# Residue replacements in an antibody Fv directed at periplasmic mercury ion-binding protein

The starting design is an antibody Fv whose heavy and light variable domains both contact the target, periplasmic mercury ion-binding protein. All structures and effects on binding described here come from computation, not experiment.

Target sequence: MSHEKTVLRWASVLSLLTAPTWASIQTVMLSVSSMNCPVCPITVKKALNKVPGVSKTNMNFEKRQAIVTFDDAKTSVDALTRATRDAGYPSVLAGSRNE

Starting design: VH: QVQLQQPGADLVRPGVSVKLSCKASGYTFTGRFMNWVKQRPGQGLEWIGMIFPDNGNTRLSQKFKDKATLTVDKSSSTAYMQLSSPTSEDSAVYYCARLSDDGLWFDYWGQGTLVTVSA VL: DIVLTQSPASLTVSLGQRATISCRASKSVSDGPDDELEWYQQKPGQPPKLLIYRASTLESGIPARFSGSGSRTDFTLTINPVEADDVATYYCQQGEDVPLTFGGGTKLEIK

Structure prediction before any mutation:
Amino acid sequence: MSHEKTVLRWASVLSLLTAPTWASIQTVMLSVSSMNCPVCPITVKKALNKVPGVSKTNMNFEKRQAIVTFDDAKTSVDALTRATRDAGYPSVLAGSRNE
Amino acid sequence: QVQLQQPGADLVRPGVSVKLSCKASGYTFTGRFMNWVKQRPGQGLEWIGMIFPDNGNTRLSQKFKDKATLTVDKSSSTAYMQLSSPTSEDSAVYYCARLSDDGLWFDYWGQGTLVTVSA
Amino acid sequence: DIVLTQSPASLTVSLGQRATISCRASKSVSDGPDDELEWYQQKPGQPPKLLIYRASTLESGIPARFSGSGSRTDFTLTINPVEADDVATYYCQQGEDVPLTFGGGTKLEIK
Repeated sequence: MSHEKTVLRWASVLSLLTAPTWASIQTVMLSVSSMNCPVCPITVKKALNKVPGVSKTNMNFEKRQAIVTFDDAKTSVDALTRATRDAGYPSVLAGSRNE
Repeated sequence: QVQLQQPGADLVRPGVSVKLSCKASGYTFTGRFMNWVKQRPGQGLEWIGMIFPDNGNTRLSQKFKDKATLTVDKSSSTAYMQLSSPTSEDSAVYYCARLSDDGLWFDYWGQGTLVTVSA
Repeated sequence: DIVLTQSPASLTVSLGQRATISCRASKSVSDGPDDELEWYQQKPGQPPKLLIYRASTLESGIPARFSGSGSRTDFTLTINPVEADDVATYYCQQGEDVPLTFGGGTKLEIK
């Protein structure tokens, strides 16, 4: 009986500690092969910059890539690729760099 | 090391199309958008449009859509702008300018070609 | 089209003083974390030269006495201290939207 109460207390503490994670600034490279026009990079950059948690979007027009720096506690690669897809420019993760 | 070479001047008769050149060196020509900018004597700067040399795709400002045609020759790393049906209003310095790889600003400029449309 | 209005149209300062040039946009040029506003210097008989991009980032090789500030619609180029070599016309340019547009320019003179 007391052992179960102790376990429940530990489980409750672990539950509360799983809600927030330490922010980690991530930089990912998205391949956006459909960027083949002069205005395409503008639309892609604007779509990514609207995602909460994005702090930097650098375009590489030559390689049809977007390099996105974001807070992984606020957003994710899935949210980034969804944002570009919803803007008409489907993208895929092509690379990432931690820290 | 990046250079955009333009002829210094071009004398043009009214109504006779003129083709301005911009020869690029010191970088991968097909990897960067090339832009054209107009400046009338003693006046400000007007963006004409841009071209991506890799595929020839262009965007022109609405004001110039019937005036300017942008092309490239990839083998010579040369961008061109043709002015159709020149009038005295087309007398200006025309710059080519390279777009940044990261945003919509111009990191290198040619010396400009002074186009004079003789009456 | 985003209209950029520069003030003053011309400015005369003494050597060693501060020059302040304003650029106001007809709509916000903010793009998430960035303000897409550039500054160029054009000396007589020369092409424009990039000084500052994204409102406040100094281009490589440009002296630190040039600085940019502002956000959204109101931007400032500051030259401090002004040197004789700074006699030029200064243009702002927005990179938020196409067509790309320039301010009308501000001519800086030394008295």

Numbering is sequential along each chain. The prefixes H: and L: mark the binder's heavy and light chains, and unprefixed residues belong to the target.

The heavy chain covers a nonpolar patch formed by Cys37, Pro38, Ile42 and Phe61, and its CDR-H3 hydrogen-bonds to the backbone of Met59, Phe61 and Glu62. The light chain presents acidic side chains to the helical residues Lys45 and Lys46. Each variant is made from, and compared with, the best design so far, called the template.

## H:G31N/H:D102Y

H:Gly31 in CDR-H1 grazes Glu62, while H:Asp102 in CDR-H3 hydrogen-bonds to Asn58 and the Met59 backbone. The variant ranks far worse. No reliable pose emerges, so the cause is uncertain, although a bulky ring may suit this polar site poorly.

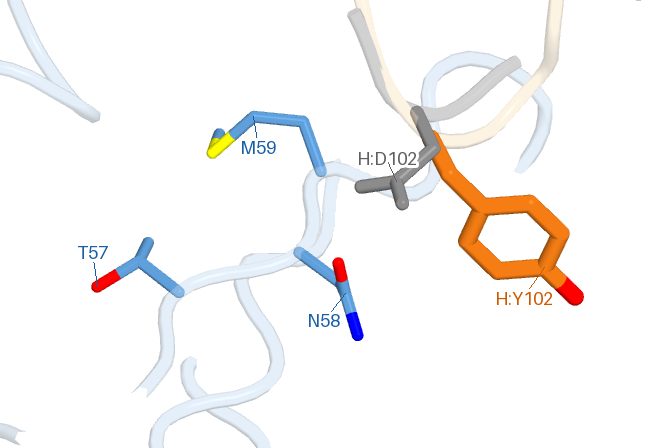
H:D102Y beside Thr57, Asn58 and Met59, with the old side chain in gray, the new one in orange and target residues in blue. Only one of the repeated predictions is pictured each time, with dashes for its possible hydrogen bonds; the text counts only contacts that most of the models share.

## H:N57Q/L:P33N

H:Asn57 in CDR-H2 hydrogen-bonds to the Asn36 backbone, and L:Pro33 in CDR-L1 only brushes Asn49 and Ser55. The pair is predicted to improve binding and becomes the template. H:Gln57 gives up its hydrogen bond, but L:Asn33 packs against Asn49 and hydrogen-bonds to it. That amide pairing, unavailable to proline, plausibly explains the gain, though neither replacement is tested alone.

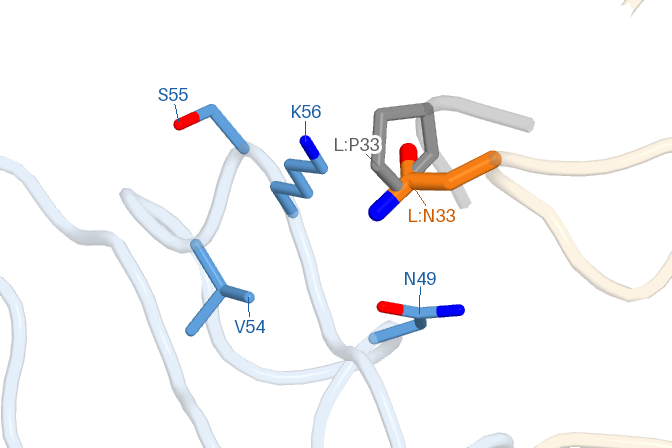
L:P33N with Asn49, Val54, Ser55 and Lys56.

## H:G31A/L:E96P

H:Gly31 lies at the fringe of Phe61 and Glu62, and L:Glu96 in CDR-L3 forms a salt bridge with Lys46. Predicted affinity falls. H:Ala31 packs against Glu62, but L:Pro96 scarcely reaches Lys46, and H:Arg32 loses a salt bridge to Glu62. The missing charge pairs probably outweigh the added packing.

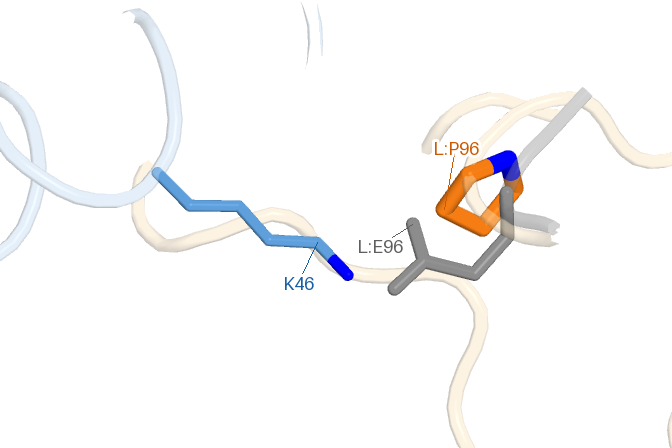
L:E96P next to Lys46.

## H:L104Y

H:Leu104 in CDR-H3 rests against Ile42. With tyrosine here, predicted affinity rises sharply, and the variant becomes the template. H:Tyr104 packs against Pro41, Ile42 and Phe61 and hydrogen-bonds to the Pro38 backbone. Tyrosine seems to suit the site because its ring covers nonpolar surface while its hydroxyl can reach a backbone carbonyl. Elsewhere, H:Asp54 gains a salt bridge to Arg64.

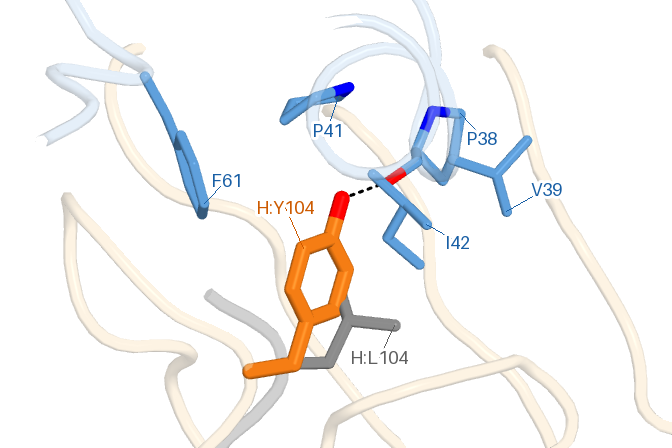
H:L104Y among Pro38, Val39, Pro41, Ile42 and Phe61.

## H:D102M/L:V98W

H:Asp102 lies against Met59 in the template, and L:Val98 in CDR-L3 against Val39. These replacements are predicted to impair binding severely. H:Met102 only skims Val39 and Ile42, L:Trp98 finds no stable contact, and H:Tyr104 leaves Pro41 and Phe61. The larger side chains appear to disturb the fit, so the template stands.

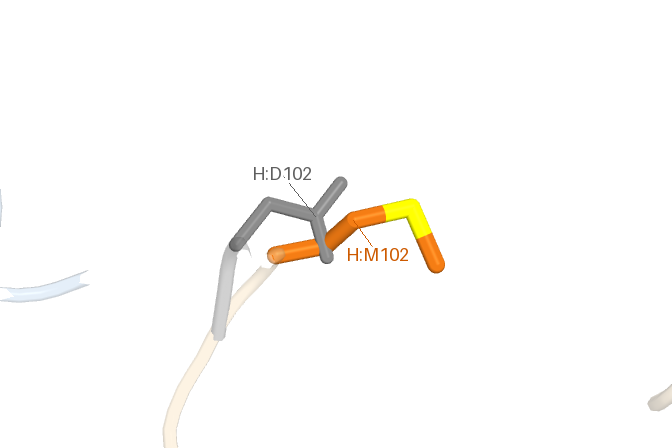
H:D102M, with the old binder superimposed on the new pose and no target residue near enough to be drawn.

## H:F33W

H:Phe33 in CDR-H1 packs against Cys37, Pro38, Pro41 and Phe61. Tryptophan ranks far lower and yields no dependable pose. Since this is the only replacement, a reasonable inference is that the site lacks room for the larger indole ring.

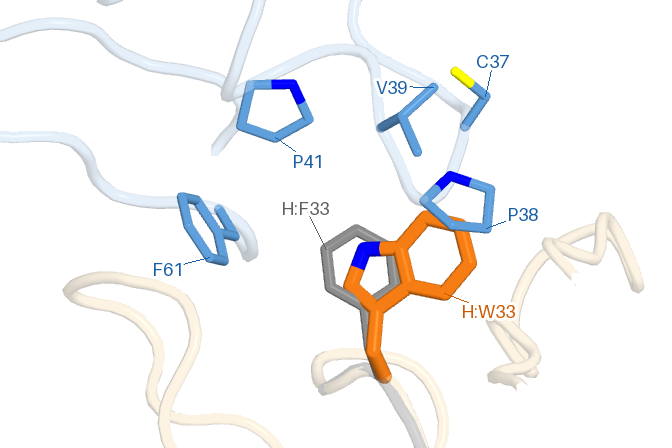
H:F33W superimposed on the earlier design's pose, with Cys37, Pro38, Pro41 and Phe61.

## H:G31S/H:Y104L

H:Gly31 has marginal contact with Glu62, while H:Tyr104 bonds to the Pro38 backbone and covers Pro41, Ile42 and Phe61. Predicted affinity falls steeply. H:Ser31 packs against Glu62, but H:Leu104 keeps only Ile42. Undoing the earlier tyrosine gain is the likely cause.

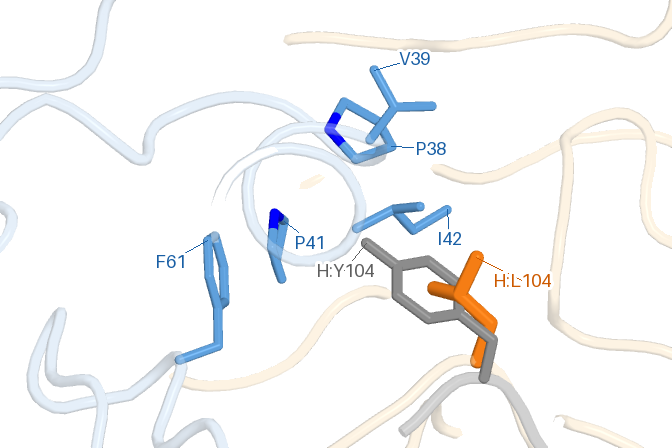
H:Y104L with Pro38, Pro41, Ile42 and Phe61.

## H:Y104M/L:D34Y

H:Tyr104 sits on the nonpolar patch, and L:Asp34 in CDR-L1 forms a salt bridge with Lys45. This combination ranks far worse. H:Met104 touches only Ile42, and L:Tyr34 trades the salt bridge for a hydrogen bond to Asn58. Each chain thus gives up a contact that may matter.

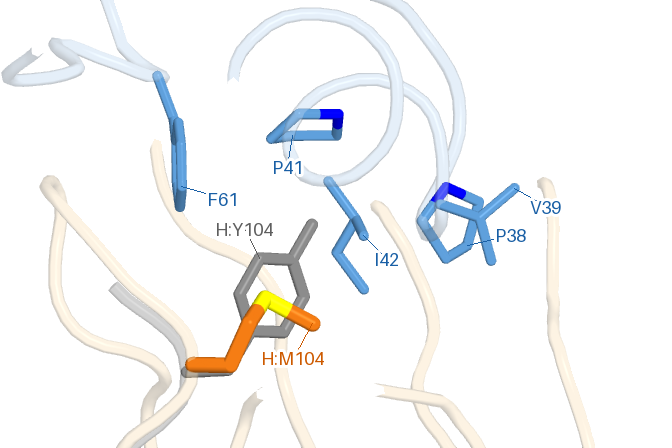
H:Y104M with Pro38, Pro41, Ile42 and Phe61.

## H:G31H/L:E96Q

H:Gly31 is just within reach of Glu62, and L:Glu96 pairs with Lys46. The replacements are predicted to impair binding. H:His31 hydrogen-bonds to Glu62, while neutral L:Gln96 makes little contact and L:Asp97 takes up Lys46. The new contacts do not explain the decline, though both variants lacking L:Glu96 rank lower, hinting that its charge is useful.

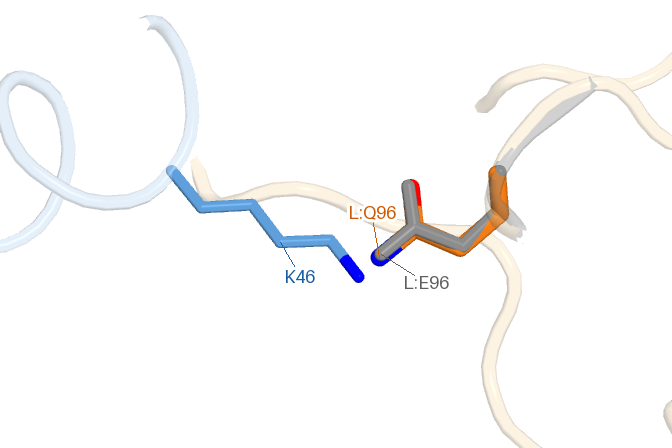
L:E96Q next to Lys46.

## H:Y104M

Here H:Tyr104, with its Pro38 backbone bond and ring packing, is the only residue replaced. The variant ranks lower. H:Met104 packs against Pro41 and Ile42 but loses Phe61 and the hydrogen bond, suggesting that nonpolar bulk only partly substitutes for tyrosine. The drop is smaller than with H:Y104M/L:D34Y, which implies that L:D34Y carries its own cost there.

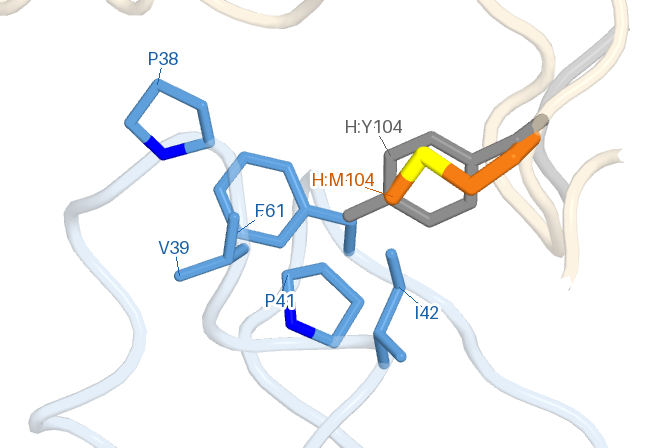
H:Y104M with Pro38, Val39, Pro41, Ile42 and Phe61.

## H:F33S/L:N33Y

H:Phe33 covers Cys37, Pro38, Pro41 and Phe61, while L:Asn33 hydrogen-bonds to Asn49 and the Ser55 backbone. A large fall in predicted affinity follows. H:Ser33 barely reaches Pro38, and L:Tyr33 packs against Lys56 without either hydrogen bond. Lost nonpolar packing and lost polar contacts could both contribute.

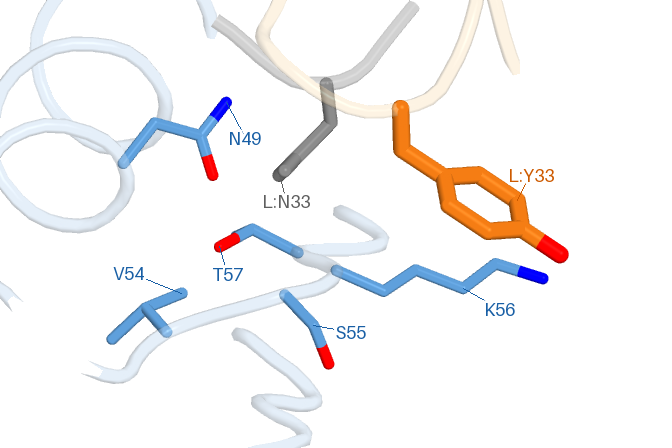
L:N33Y with Asn49, Ser55 and Lys56.

## H:R59M/L:R54D

H:Arg59 in CDR-H2 packs against Pro38 and Val39, and L:Arg54 in CDR-L2 sits near the like charge of Lys45. The variant ranks far lower. H:Met59 retains only Pro38, L:Asp54 makes no salt bridge with Lys45, and L:Val98 also loses Val39. Any relief of repulsion seems to be outweighed by the lost packing.

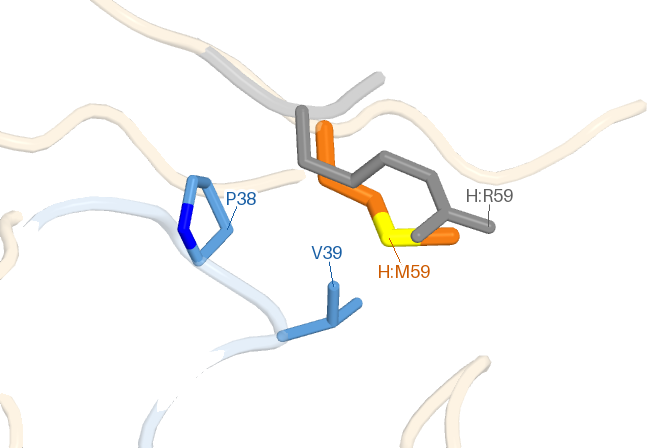
H:R59M beside Pro38 and Val39.

## H:Y104L/L:N33Y

H:Tyr104 hydrogen-bonds to the Pro38 backbone, and L:Asn33 to Asn49 and the Ser55 backbone. Replacing both is predicted to impair binding greatly. L:Tyr33 packs against Asn49 and bonds to its backbone, but H:Leu104 again holds only Ile42. Losing H:Tyr104 may be enough to account for the result.

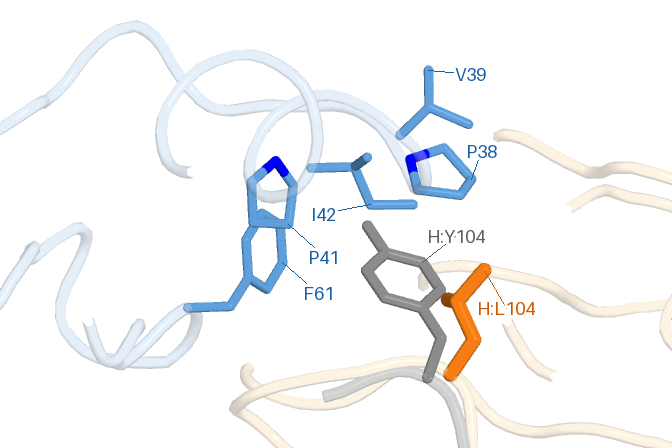
H:Y104L with Pro38, Pro41, Ile42 and Phe61.

## H:G31A/H:Y104W

H:Gly31 borders Glu62, and H:Tyr104 spans Pro38, Pro41, Ile42 and Phe61. The variant ranks far worse, with no trustworthy pose. H:Ala31 allowed a pose earlier, so suspicion falls on H:Trp104, which is bulkier than tyrosine and lacks its hydroxyl.

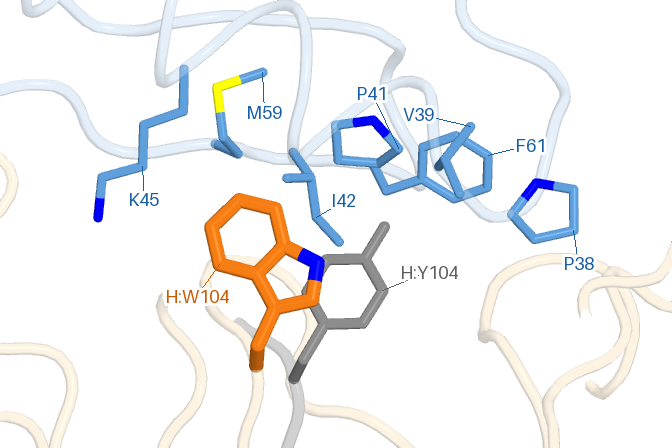
H:Y104W with Pro38, Pro41, Ile42, Lys45, Met59 and Phe61.

## H:F33I/H:L99P

H:Phe33 contacts Cys37, Pro38, Pro41 and Phe61, and H:Leu99 in CDR-H3 also packs against Phe61. Predicted affinity rises, making this variant the template. H:Ile33 keeps Pro38 and Phe61, while H:Pro99 has no persistent target contact. H:Phe52 gains Phe61, and H:Arg32 and H:Asp101 pack against Glu62, but H:Tyr104 loses Pro41 and Phe61. These exchanges do not clearly explain the gain. Proline may stiffen the loop, but neither replacement can be credited alone.

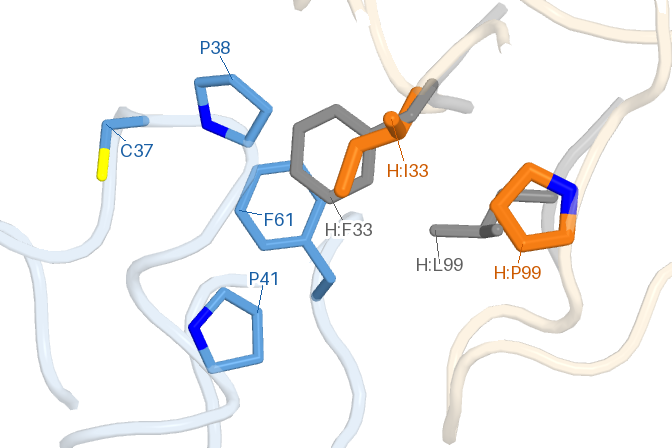
H:F33I/H:L99P with Cys37, Pro38, Pro41 and Phe61.

## H:F52I/H:Y104K

H:Phe52 in CDR-H2 packs against Asn36, Phe61 and Arg64, and H:Tyr104 now contacts Ile42 and the Pro38 backbone. The variant ranks far below the template. H:Ile52 exchanges Arg64 for Cys37 and Pro38, H:Lys104 makes no lasting contact, and H:Asp101 loses its backbone-to-backbone bond with Phe61. A positive charge probably suits the nonpolar site near Lys45 poorly.

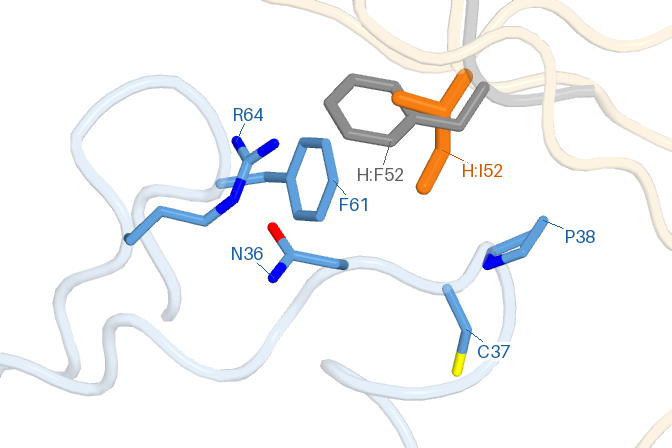
H:F52I with Asn36, Cys37, Pro38, Phe61 and Arg64.

## H:Q57H/H:Y104G

H:Gln57 lightly touches Asn36, Cys37 and Pro38, while H:Tyr104 holds Ile42 and the Pro38 backbone. Predicted affinity falls. H:His57 remains peripheral, H:Gly104 has no steady contact, and L:Glu96 loses its salt bridge to Lys46. Removal of the tyrosine side chain is the likelier cause, although the contacts do not explain why the decline is milder than with lysine in the preceding pair.

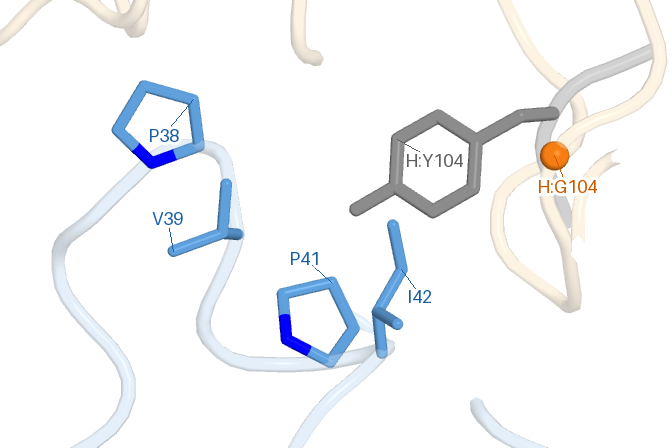
H:Y104G with Pro38, Val39, Pro41 and Ile42.

## Final design and preferences of the target

The best design carries H:F33I/H:N57Q/H:L99P/H:L104Y/L:P33N. It ranks far higher than the starting design, and its interface is predicted with confidence.

Final design: VH: QVQLQQPGADLVRPGVSVKLSCKASGYTFTGRIMNWVKQRPGQGLEWIGMIFPDNGQTRLSQKFKDKATLTVDKSSSTAYMQLSSPTSEDSAVYYCARPSDDGYWFDYWGQGTLVTVSA VL: DIVLTQSPASLTVSLGQRATISCRASKSVSDGNDDELEWYQQKPGQPPKLLIYRASTLESGIPARFSGSGSRTDFTLTINPVEADDVATYYCQQGEDVPLTFGGGTKLEIK

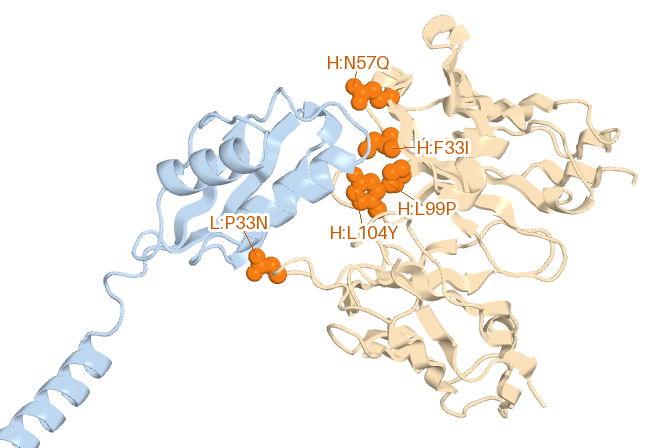
The whole final complex, with the target in pale blue, the binder in pale orange and side chains that differ from the start as orange spheres.

The predictions most clearly favor tyrosine at H:104, where it packs against Ile42 and hydrogen-bonds to the Pro38 backbone. Around Pro38 and Phe61 they favor nonpolar side chains of moderate size, such as H:Ile33 (introduced with H:Pro99) and H:Phe52, with H:Arg59 and L:Val98 covering Val39.

Around that core, the favored design is polar. H:Asp101 and H:Asp102 bond to the backbone of Met59, Phe61 and Glu62, while H:Asn55 bonds to that of Asn36 and L:Asn33 pairs with Asn49. L:Asp31, L:Asp34 and L:Glu36 meet Lys45, and L:Glu96 meets Lys46.

The predictions argue against tryptophan at H:33 and against exchanging H:Tyr104 for any alternative tried. With less certainty, because the replacements come in pairs, they also disfavor serine at H:33, bulky residues at H:102, L:33 or L:98, and removal of the acids facing the lysines.